# Mutating a minibinder against a DUF2099 family protein

Target, a DUF2099 family protein: MTSEVTVNSAICGFKHKITGQLEGKKIITDIDTDCKKVATLAHMEIPKKETLNIKENYVMDQAKDACCSTCIVPAGVLHVCRMELGMLSKTLAKQSERVSIEFNEE

Starting minibinder: NLEDELLRELAEIYAKTDGGVFVEMLRLYANDRARFREEWGDVSFEELVNVAEETVGQGYRREIEQKLGPDKVRAAEEIIRRLRELA

In silico complex, binder last:
């Protein structure tokens, strides 16, 4: 079983395809990306217990040394992790299609 | 004990959804603390309750309501409130 999301980083213009699969105590993720910064996270073996809060979070720890401060890729990876752990409904994710940041005029 | 009973009851609600691994996490804590420590390390009861509350808020609320009815949503929310009080 695998989970997959696409992160559309409209400001910098990159699209990233993130896949993940729970294997034992770890979630194995891969990111297909043209962004050189995100590419440093292209393959991760994420301890599942280090995805449960923001403070002790493997993905955030890896991202802080690589990603731009406003990059939404780390959130994309964590959504994949939560779907693999059954903590985010795949049914609702399909119905919703996207999570977004929308810039409001004026 | 009351914590274990509440966790089992919550697991039964989620078992009727696609909450798989999370259902097993709840059951493991309630039934086999030694196995829980082996699988999840030192994840605390308070952290487990936080995850359970987030899981309802992240999207299972609507799925539970649609599949099982609004009474089951209220039951899940009541269980989480009671677990929070015990944490």
């Amino acid at each position: 079983m695998t989970s997959e999301v696409t992160v559309n980083s409209a400001i910098c213009g990159f699209k990233h395809k993130i896949t993940g699969q729970l294997e034992g105590k770890k979630i194995i993720t891969d990111i297909d990306t043209d962004c050189k910064k995100v590419a440093t996270l292209a393959h991760m073996e994420i301890p599942k217990k280090e995805t449960l809060n923001i403070k002790e979070n493997y993905v955030m720890d890896q991202a802080k040394d690589a990603c731009c401060s406003t990059c939404i890729v780390p959130a994309g990876v964590l959504h994949v992790c939560r779907m693999e752990l059954g903590m985010l409904s795949k049914t609702l994710a399909k119905q919703s299609e996207r999570v977004s940041i929308e810039f409001n005029e004026e | 004990n009351l914590e274990d009973e509440l966790l089992r009851e919550l697991a039964e609600i989620y078992a009727k959804t696609d909450g798989g691994v999370f259902v097993e996490m709840l059951r493991l804590y309630a039934n086999d603390r030694a196995r829980f420590r082996e699988e999840w390390g030192d994840v605390s009861f308070e952290e487990l309750v936080n995850v359970a509350e987030e899981t309802v808020g992240q999207g299972y609320r609507r799925e539970i309501e649609q599949k099982l009815g609004p009474d089951k949503v209220r039951a899940a929310e009541e269980i989480i409130r009671r677990l929070r009080e015990l944490a």

All structures and binding effects described here are computed predictions, not measurements.

## Round 1: D18N+D42E+E47Y+E63D

D18N+D42E+E47Y+E63D is predicted to be highly unfavorable for binding relative to the starting design, which remains the current lead. Before mutation, binder Glu47 hydrogen-bonds to target Asn53, near the like charge of target Glu56, and binder Glu63 hydrogen-bonds to target Ser89. Binder Asp18 grazes target Thr91, while binder Asp42 has no stable partner. The variant cannot be placed reliably on the target, so disrupted hydrogen bonding is only a possible cause.

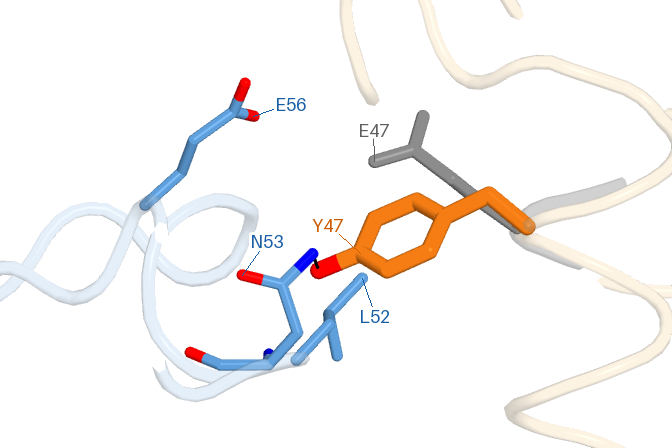
E47Y near target Leu52, Asn53 and Glu56, with the old side chain gray, the new one orange and target residues blue. Only one of the repeated predictions is pictured each time, with dashes for its possible hydrogen bonds; the text goes by what most predictions agree on, which may be fewer bonds.

## Round 2: D18N+M25F+E39Y+T55W

The D18N+M25F+E39Y+T55W variant, set against the current lead, is a far weaker predicted binder and is discarded. Aromatic rings replace binder Glu39, which forms a salt bridge with target Lys48, and binder Met25 and Thr55, both beside target Met87. Lost charge pairing and crowding are plausible, but no dependable complex emerges to show either.

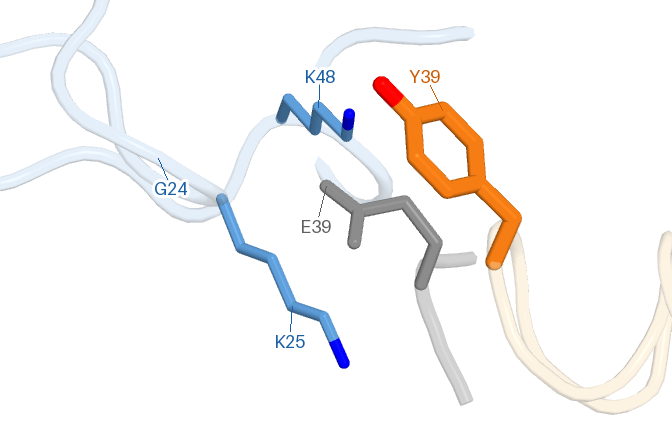
E39Y beside target Lys25 and Lys48.

## Round 3: V21Y+E38Q+E47L+V51Y

Predicted binding with V21Y+E38Q+E47L+V51Y worsens sharply, and the lead stands. Binder Tyr21 adds a hydrogen bond to target Lys48, and binder Gln38 keeps the backbone bond to target Lys25. Binder Leu47 gives up target Asn53, which now bonds to binder Tyr51, but that tyrosine lacks valine's packing against target Met87. The new polar contacts may be poor compensation for lost nonpolar contact.

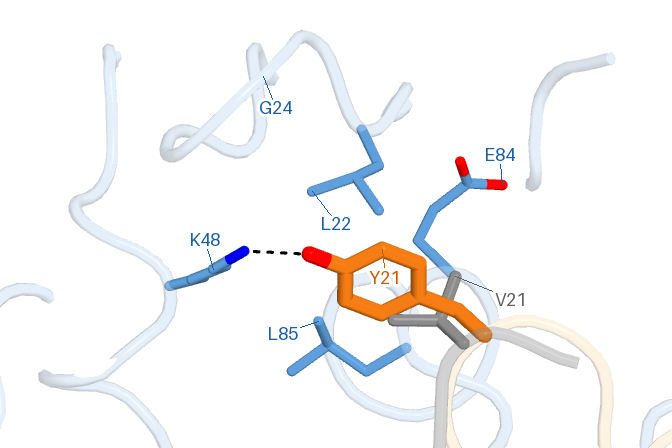
V21Y among target Leu22, Lys48 and Leu85.

## Round 4: F22A

Owing to F22A, the modelled complex weakens greatly, so phenylalanine stays. In binder helix 2, Phe22 rests against target Met87 and makes a main-chain hydrogen bond with target Leu85. Alanine only brushes this patch. Since the backbone bond disappears too, the large side chain probably both buries nonpolar surface and holds the main chain in position.

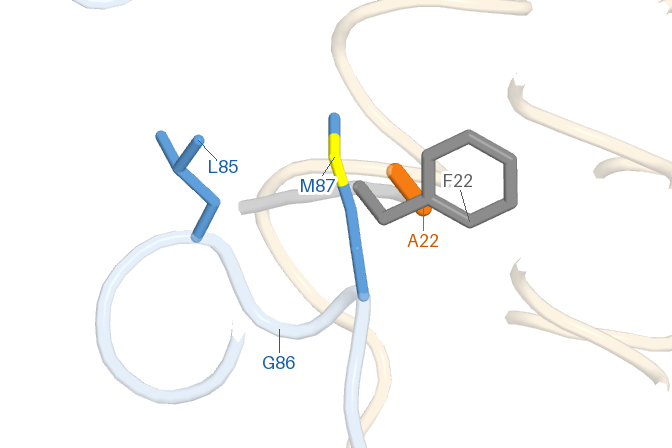
F22A facing target Leu85, Gly86 and Met87.

## Round 5: G19A+W40Q+Y60W

G19A+W40Q+Y60W is computed to be strongly unfavorable and is dropped. In the lead, binder Trp40 lies against target Lys48, Lys49 and Leu52, while binder Tyr60 covers target Gly86 through Ser89 and hydrogen-bonds to the Gly86 backbone. Binder Gly19 makes only glancing contact. Replacing either aromatic could be costly, but the variant's binding mode is uncertain and no mutation is isolated.

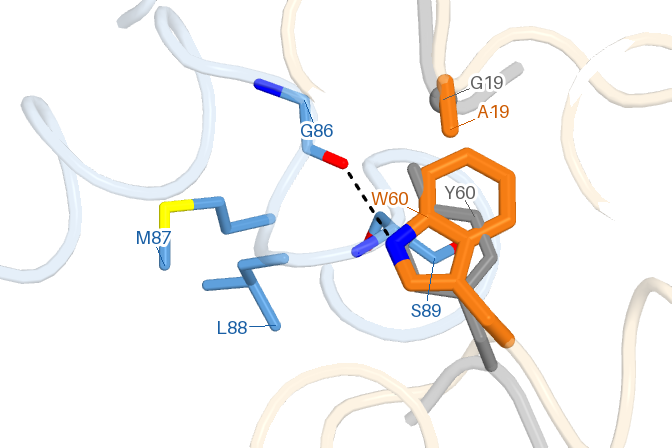
Y60W and G19A around target Gly86, Met87, Leu88 and Ser89.

## Round 6: E39N

The E39N variant is predicted to bind about as well as the current lead and is not adopted. In binder helix 3, Glu39 packs against target Lys25 and Lys48 and pairs with the latter's charge. Asparagine substitutes a hydrogen bond to that same Lys48, and a backbone bond appears between binder Gly59 and target Ser89. The salt bridge thus seems replaceable by a neutral polar contact.

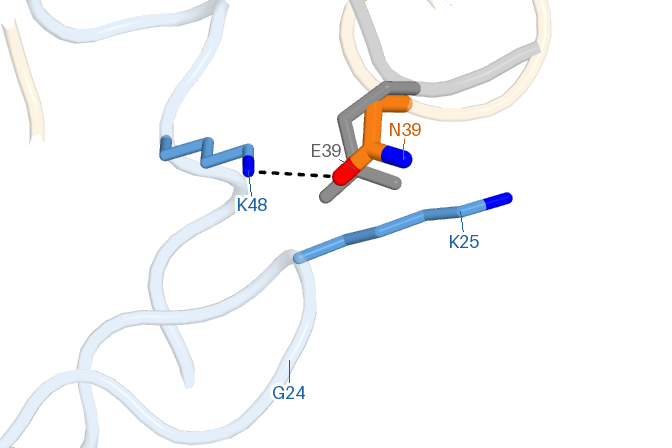
E39N beside target Lys25 and Lys48.

## Round 7: V51F

Computed binding with V51F worsens greatly, and valine is retained. Either side chain, projecting from binder helix 4, contacts target Leu52 and Met87, but with phenylalanine binder Val43 loses its hold on that leucine. The ring may be too bulky for the site, pushing neighboring surfaces apart.

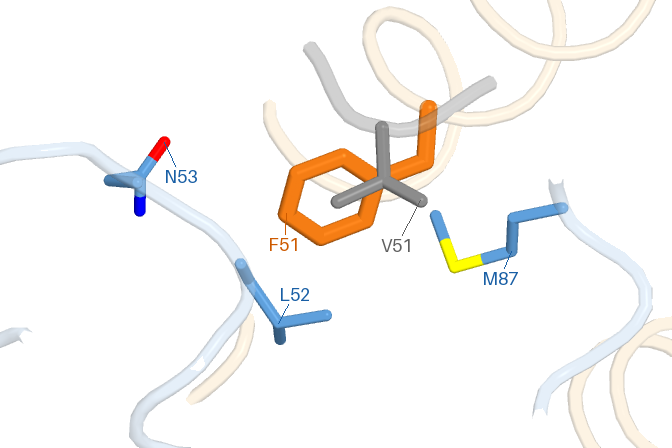
V51F near target Leu52, Asn53 and Met87.

## Round 8: E63R

With E63R, the modelled complex stays about as stable as before, and the lead is unchanged. In binder helix 5, arginine trades glutamate's hydrogen bond to target Ser89 for packing against target Ser89 and Thr91. Binder Gly59 gains a backbone bond to that serine, while binder Tyr60 loses its bond to target Gly86. These changes may roughly cancel.

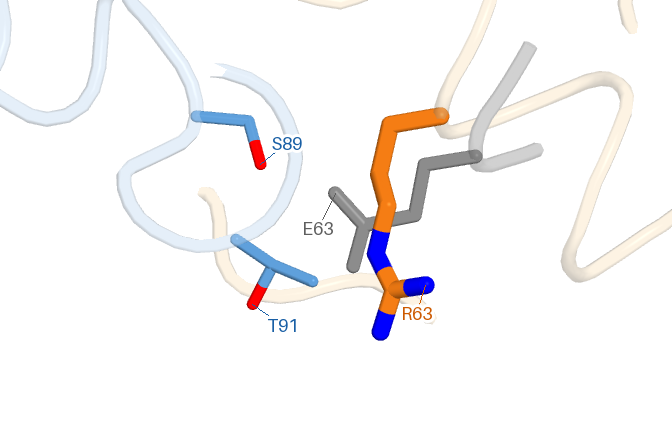
E63R beside target Ser89 and Thr91.

## Round 9: V43L+V51W+E63S

The predicted effect of V43L+V51W+E63S is very unfavorable, and the set is rejected. Binder Val43 and Val51, both touching target Leu52, grow larger, while binder Glu63, the partner of target Ser89, is shortened. No trustworthy arrangement is found, although crowding by tryptophan would agree with the V51F result.

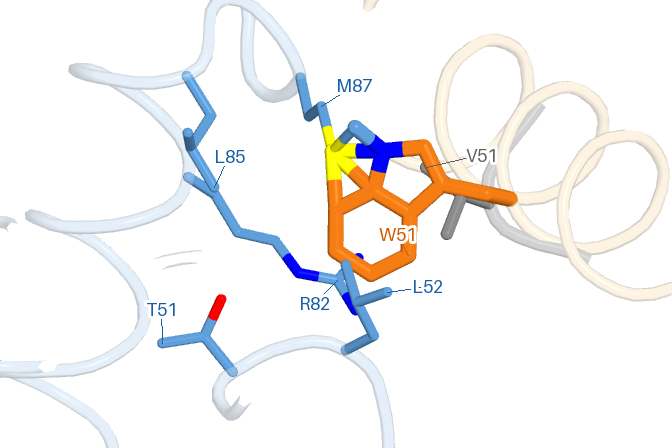
V51W among target Leu52, Arg82, Leu85 and Met87.

## Round 10: M25W

Set against the current lead, M25W is a weaker predicted binder and is not kept. In binder helix 2, Met25 only skims target Leu52 and Met87, whereas tryptophan packs against the latter. Binder Gly59 and Arg62 gain hydrogen bonds to target Ser89 and Ser96. However, binder Phe22 loses its backbone bond, and binder Val21 and Val43 release target Leu22 and Leu52, respectively. The added bulk apparently unsettles more valuable contacts.

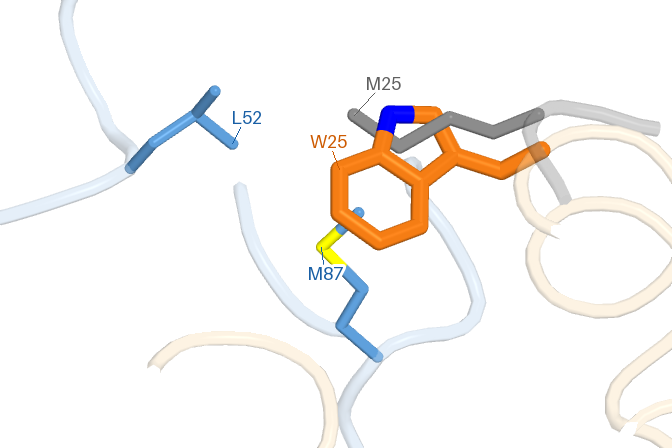
M25W near target Leu52 and Met87.

## Round 11: F22Q+E47N+E54Y

Binding with F22Q+E47N+E54Y is expected to worsen severely, so the lead stands. The set removes the binder's Phe22 ring from target Met87, shortens the partner of target Asn53 and eliminates the charge that pairs binder Glu54 with target Arg82. Any of these could matter, and the modelled complex is too uncertain to distinguish them.

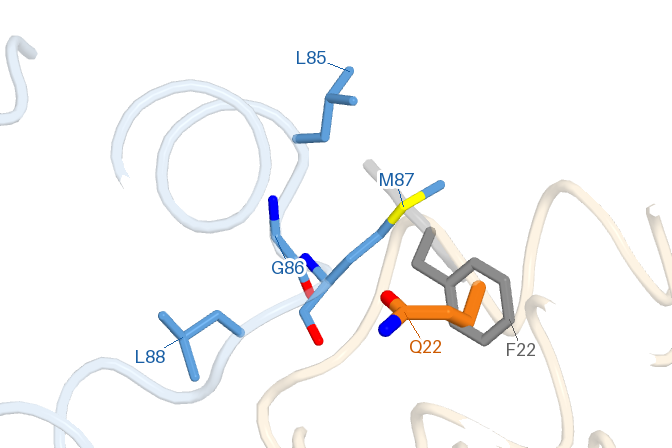
F22Q facing target Leu85, Gly86, Met87 and Leu88.

## Round 12: G19Q+F22Y+E47N

Owing to G19Q+F22Y+E47N, the predicted complex weakens, and the set is abandoned. Binder Tyr22 still lies against target Met87 but lacks the backbone bond to target Leu85. Binder Asn47 loses the bond to target Asn53, and binder Gln19 hardly reaches target Gly86. New contacts from binder Gln58 to target Leu88 and Ser89 seem insufficient to compensate.

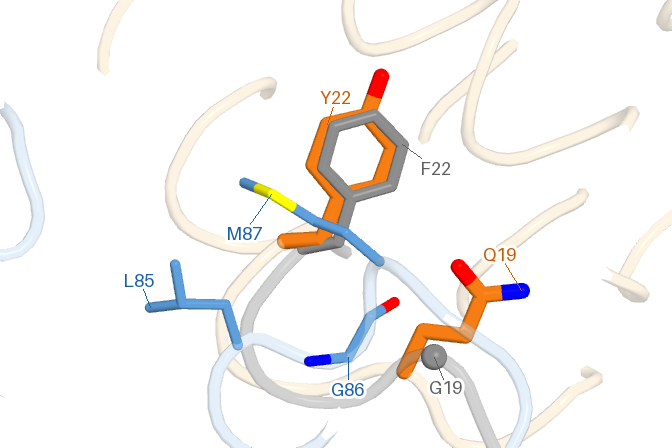
F22Y and G19Q beside target Leu85, Gly86 and Met87.

## Round 13: K67E

K67E is predicted to be favorable, and this variant becomes the current lead. Neither side chain, in binder helix 5, holds a stable target contact. Nearby, binder Gly59 and Arg62 gain hydrogen bonds to target Ser89 and Ser96, and binder Glu63 settles against target Thr91. Charge reversal may act indirectly, perhaps by adjusting the helix's position.

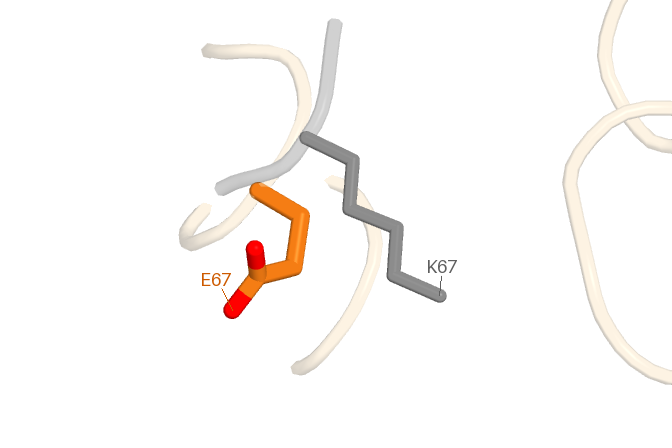
K67E, with no target residue close enough to be drawn.

## Round 14: E54D

The E54D variant, set against the new lead, is a much weaker predicted binder and is discarded. Glu54, in binder helix 4, forms a salt bridge with target Arg82, which aspartate scarcely reaches. The recent gains at binder Arg62 and Glu63 also vanish. Aspartate keeps the charge but is one methylene shorter, suggesting that reach matters.

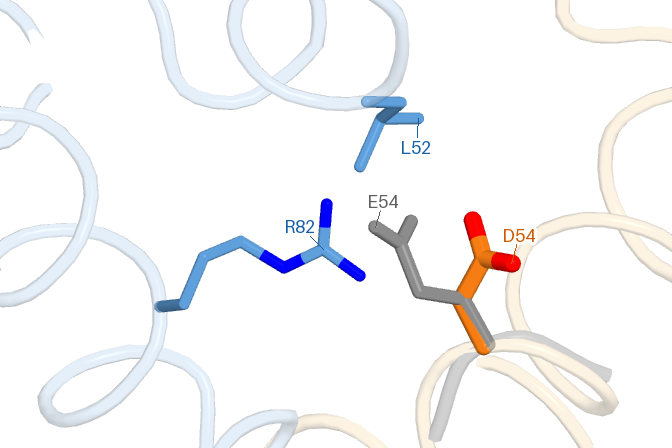
E54D near target Leu52 and Arg82.

## Round 15: M25I+E39Q+T55V+Y60S

Modelled binding with M25I+E39Q+T55V+Y60S worsens greatly, leaving the lead unchanged. Binder Ile25 remains peripheral, binder Gln39 hydrogen-bonds to target Lys48, and binder Val55 still meets target Met87. Binder Ser60, however, forfeits tyrosine's broad coverage of the target's Gly86 to Ser89 loop. This is the most conspicuous loss, though its share is not isolated.

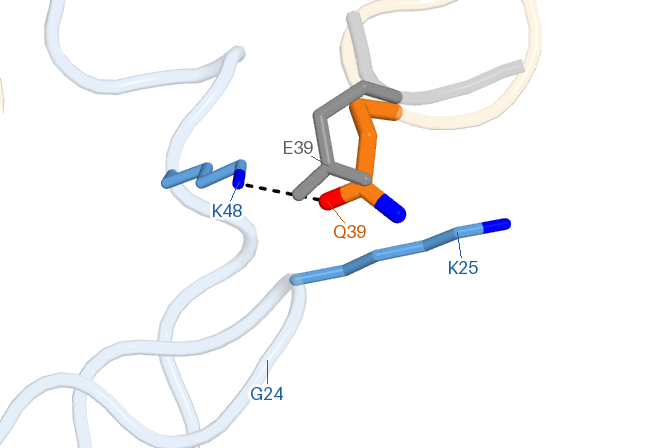
E39Q beside target Lys25 and Lys48.

## Round 16: G19A+V21P+Q58L+E67K

Owing to G19A+V21P+Q58L+E67K, the predicted complex strengthens, and all four mutations enter the lead, undoing K67E. In a binder loop, Ala19 now packs against target Gly86. Binder Pro21 preserves contact with target Leu22 and Leu85 and may stiffen the start of helix 2, while binder Leu58 only grazes target Leu92. The gain comes despite lost hydrogen bonds from binder Tyr60 and Arg62 and cannot be assigned to one mutation.

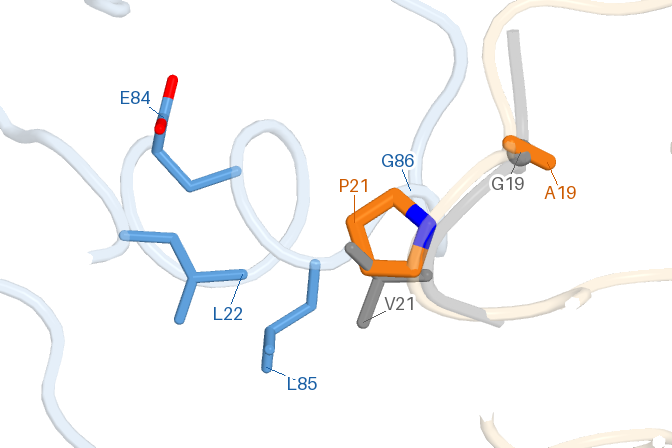
V21P and G19A near target Leu22, Leu85 and Gly86.

## Round 17: F22D

F22D is computed to be highly unfavorable and is rejected. Binder Asp22 loses both the packing against target Met87 and the backbone bond to target Leu85. Binder Ala19, Pro21 and Gly59 also lose contacts. A short, charged side chain is probably ill suited to this nonpolar patch, where burial would strip it of water.

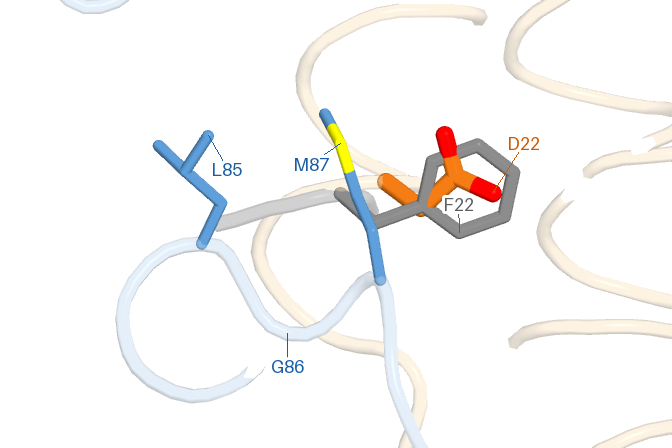
F22D facing target Leu85, Gly86 and Met87.

## Round 18: F22L+E38D+T55S+E63Y

The F22L+E38D+T55S+E63Y variant is a far weaker predicted binder than the current lead and is dropped. Binder Leu22 and Asp38 preserve their predecessors' contacts, while binder Ser55 exchanges packing against target Met87 for a bond to its backbone. Binder Tyr63 lies against target Thr91 and Leu92, but target Ser89 loses its bonds to binder positions 59 and 63. Those losses and thinner coverage of the methionine may both contribute.

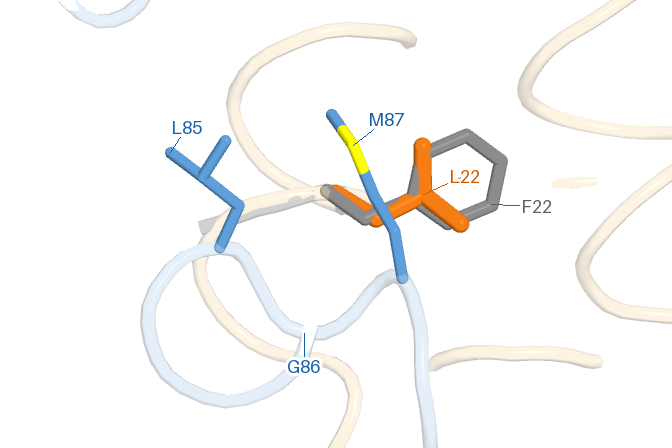
F22L facing target Leu85, Gly86 and Met87.

## Round 19: D4Y+V56W+R62E

Predicted binding with D4Y+V56W+R62E improves, and the set is carried forward. Binder positions 4 and 56 have no persistent target contact before or after, and binder Glu62 rests against target Leu92 as arginine did. Elsewhere, binder Leu58 now packs against target Leu88 and takes over from binder Gly59 the backbone bond to target Ser89. Binder Tyr60 regains its bond to target Gly86. The benefit appears indirect, possibly through reshaping of the binder loop.

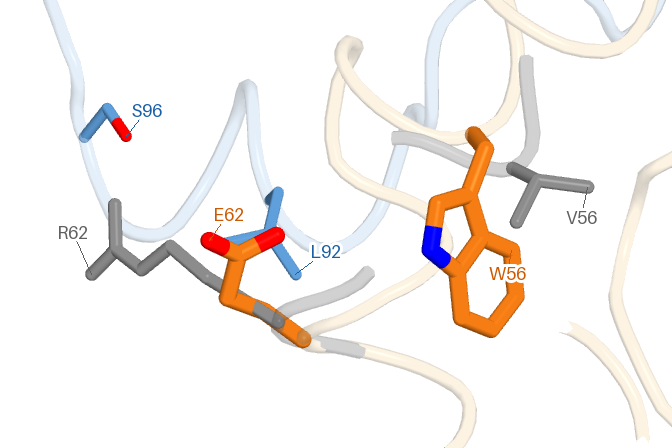
R62E and V56W with target Leu92 and Ser96.

## D4Y+G19A+V21P+V56W+Q58L+R62E

The best design overall carries these six mutations. Its interface is confidently modelled, and it is predicted to bind far better than the start.

Final sequence: NLEYELLRELAEIYAKTDAGPFVEMLRLYANDRARFREEWGDVSFEELVNVAEETWGLGYREEIEQKLGPDKVRAAEEIIRRLRELA

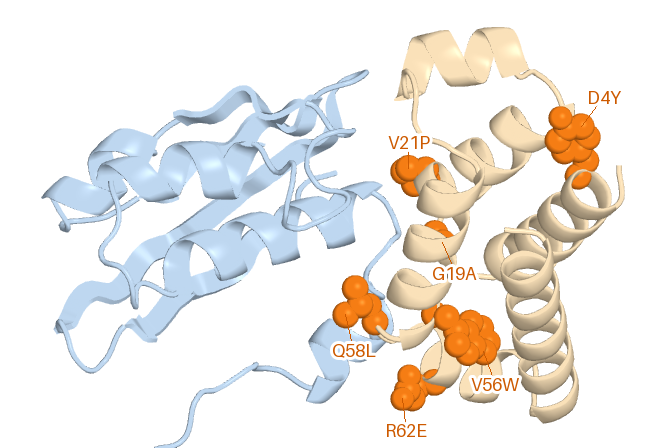
The whole final complex, with the target pale blue, the binder pale orange and side chains that differ from the start as orange spheres.

## What the target wants from a binder

The predictions favor a binder that encloses target Met87 and hydrogen-bonds to the surrounding backbone from Leu85 to Ser89. Single mutations give the clearest support to three binder residues: a large hydrophobic Phe22, a compact nonpolar Val51, and Glu54, an acid long enough to reach target Arg82. Binder Trp40, Thr55 and Tyr60 also supply packing that appears worth preserving, although they change only in combinations. Binder Ala19, Pro21 and Leu58 offer nonpolar contacts and are likewise favored only as part of a set.

Binder positions 39 and 63 are more permissive, accepting asparagine and arginine, respectively, and residues outside the interface can help indirectly. The predictions disfavor small or charged replacements such as alanine and aspartate at binder position 22, aromatic bulk at 25 or 51, and a shortened acid at 54. A new contact seems to be worth little if it disturbs the fit around target Met87.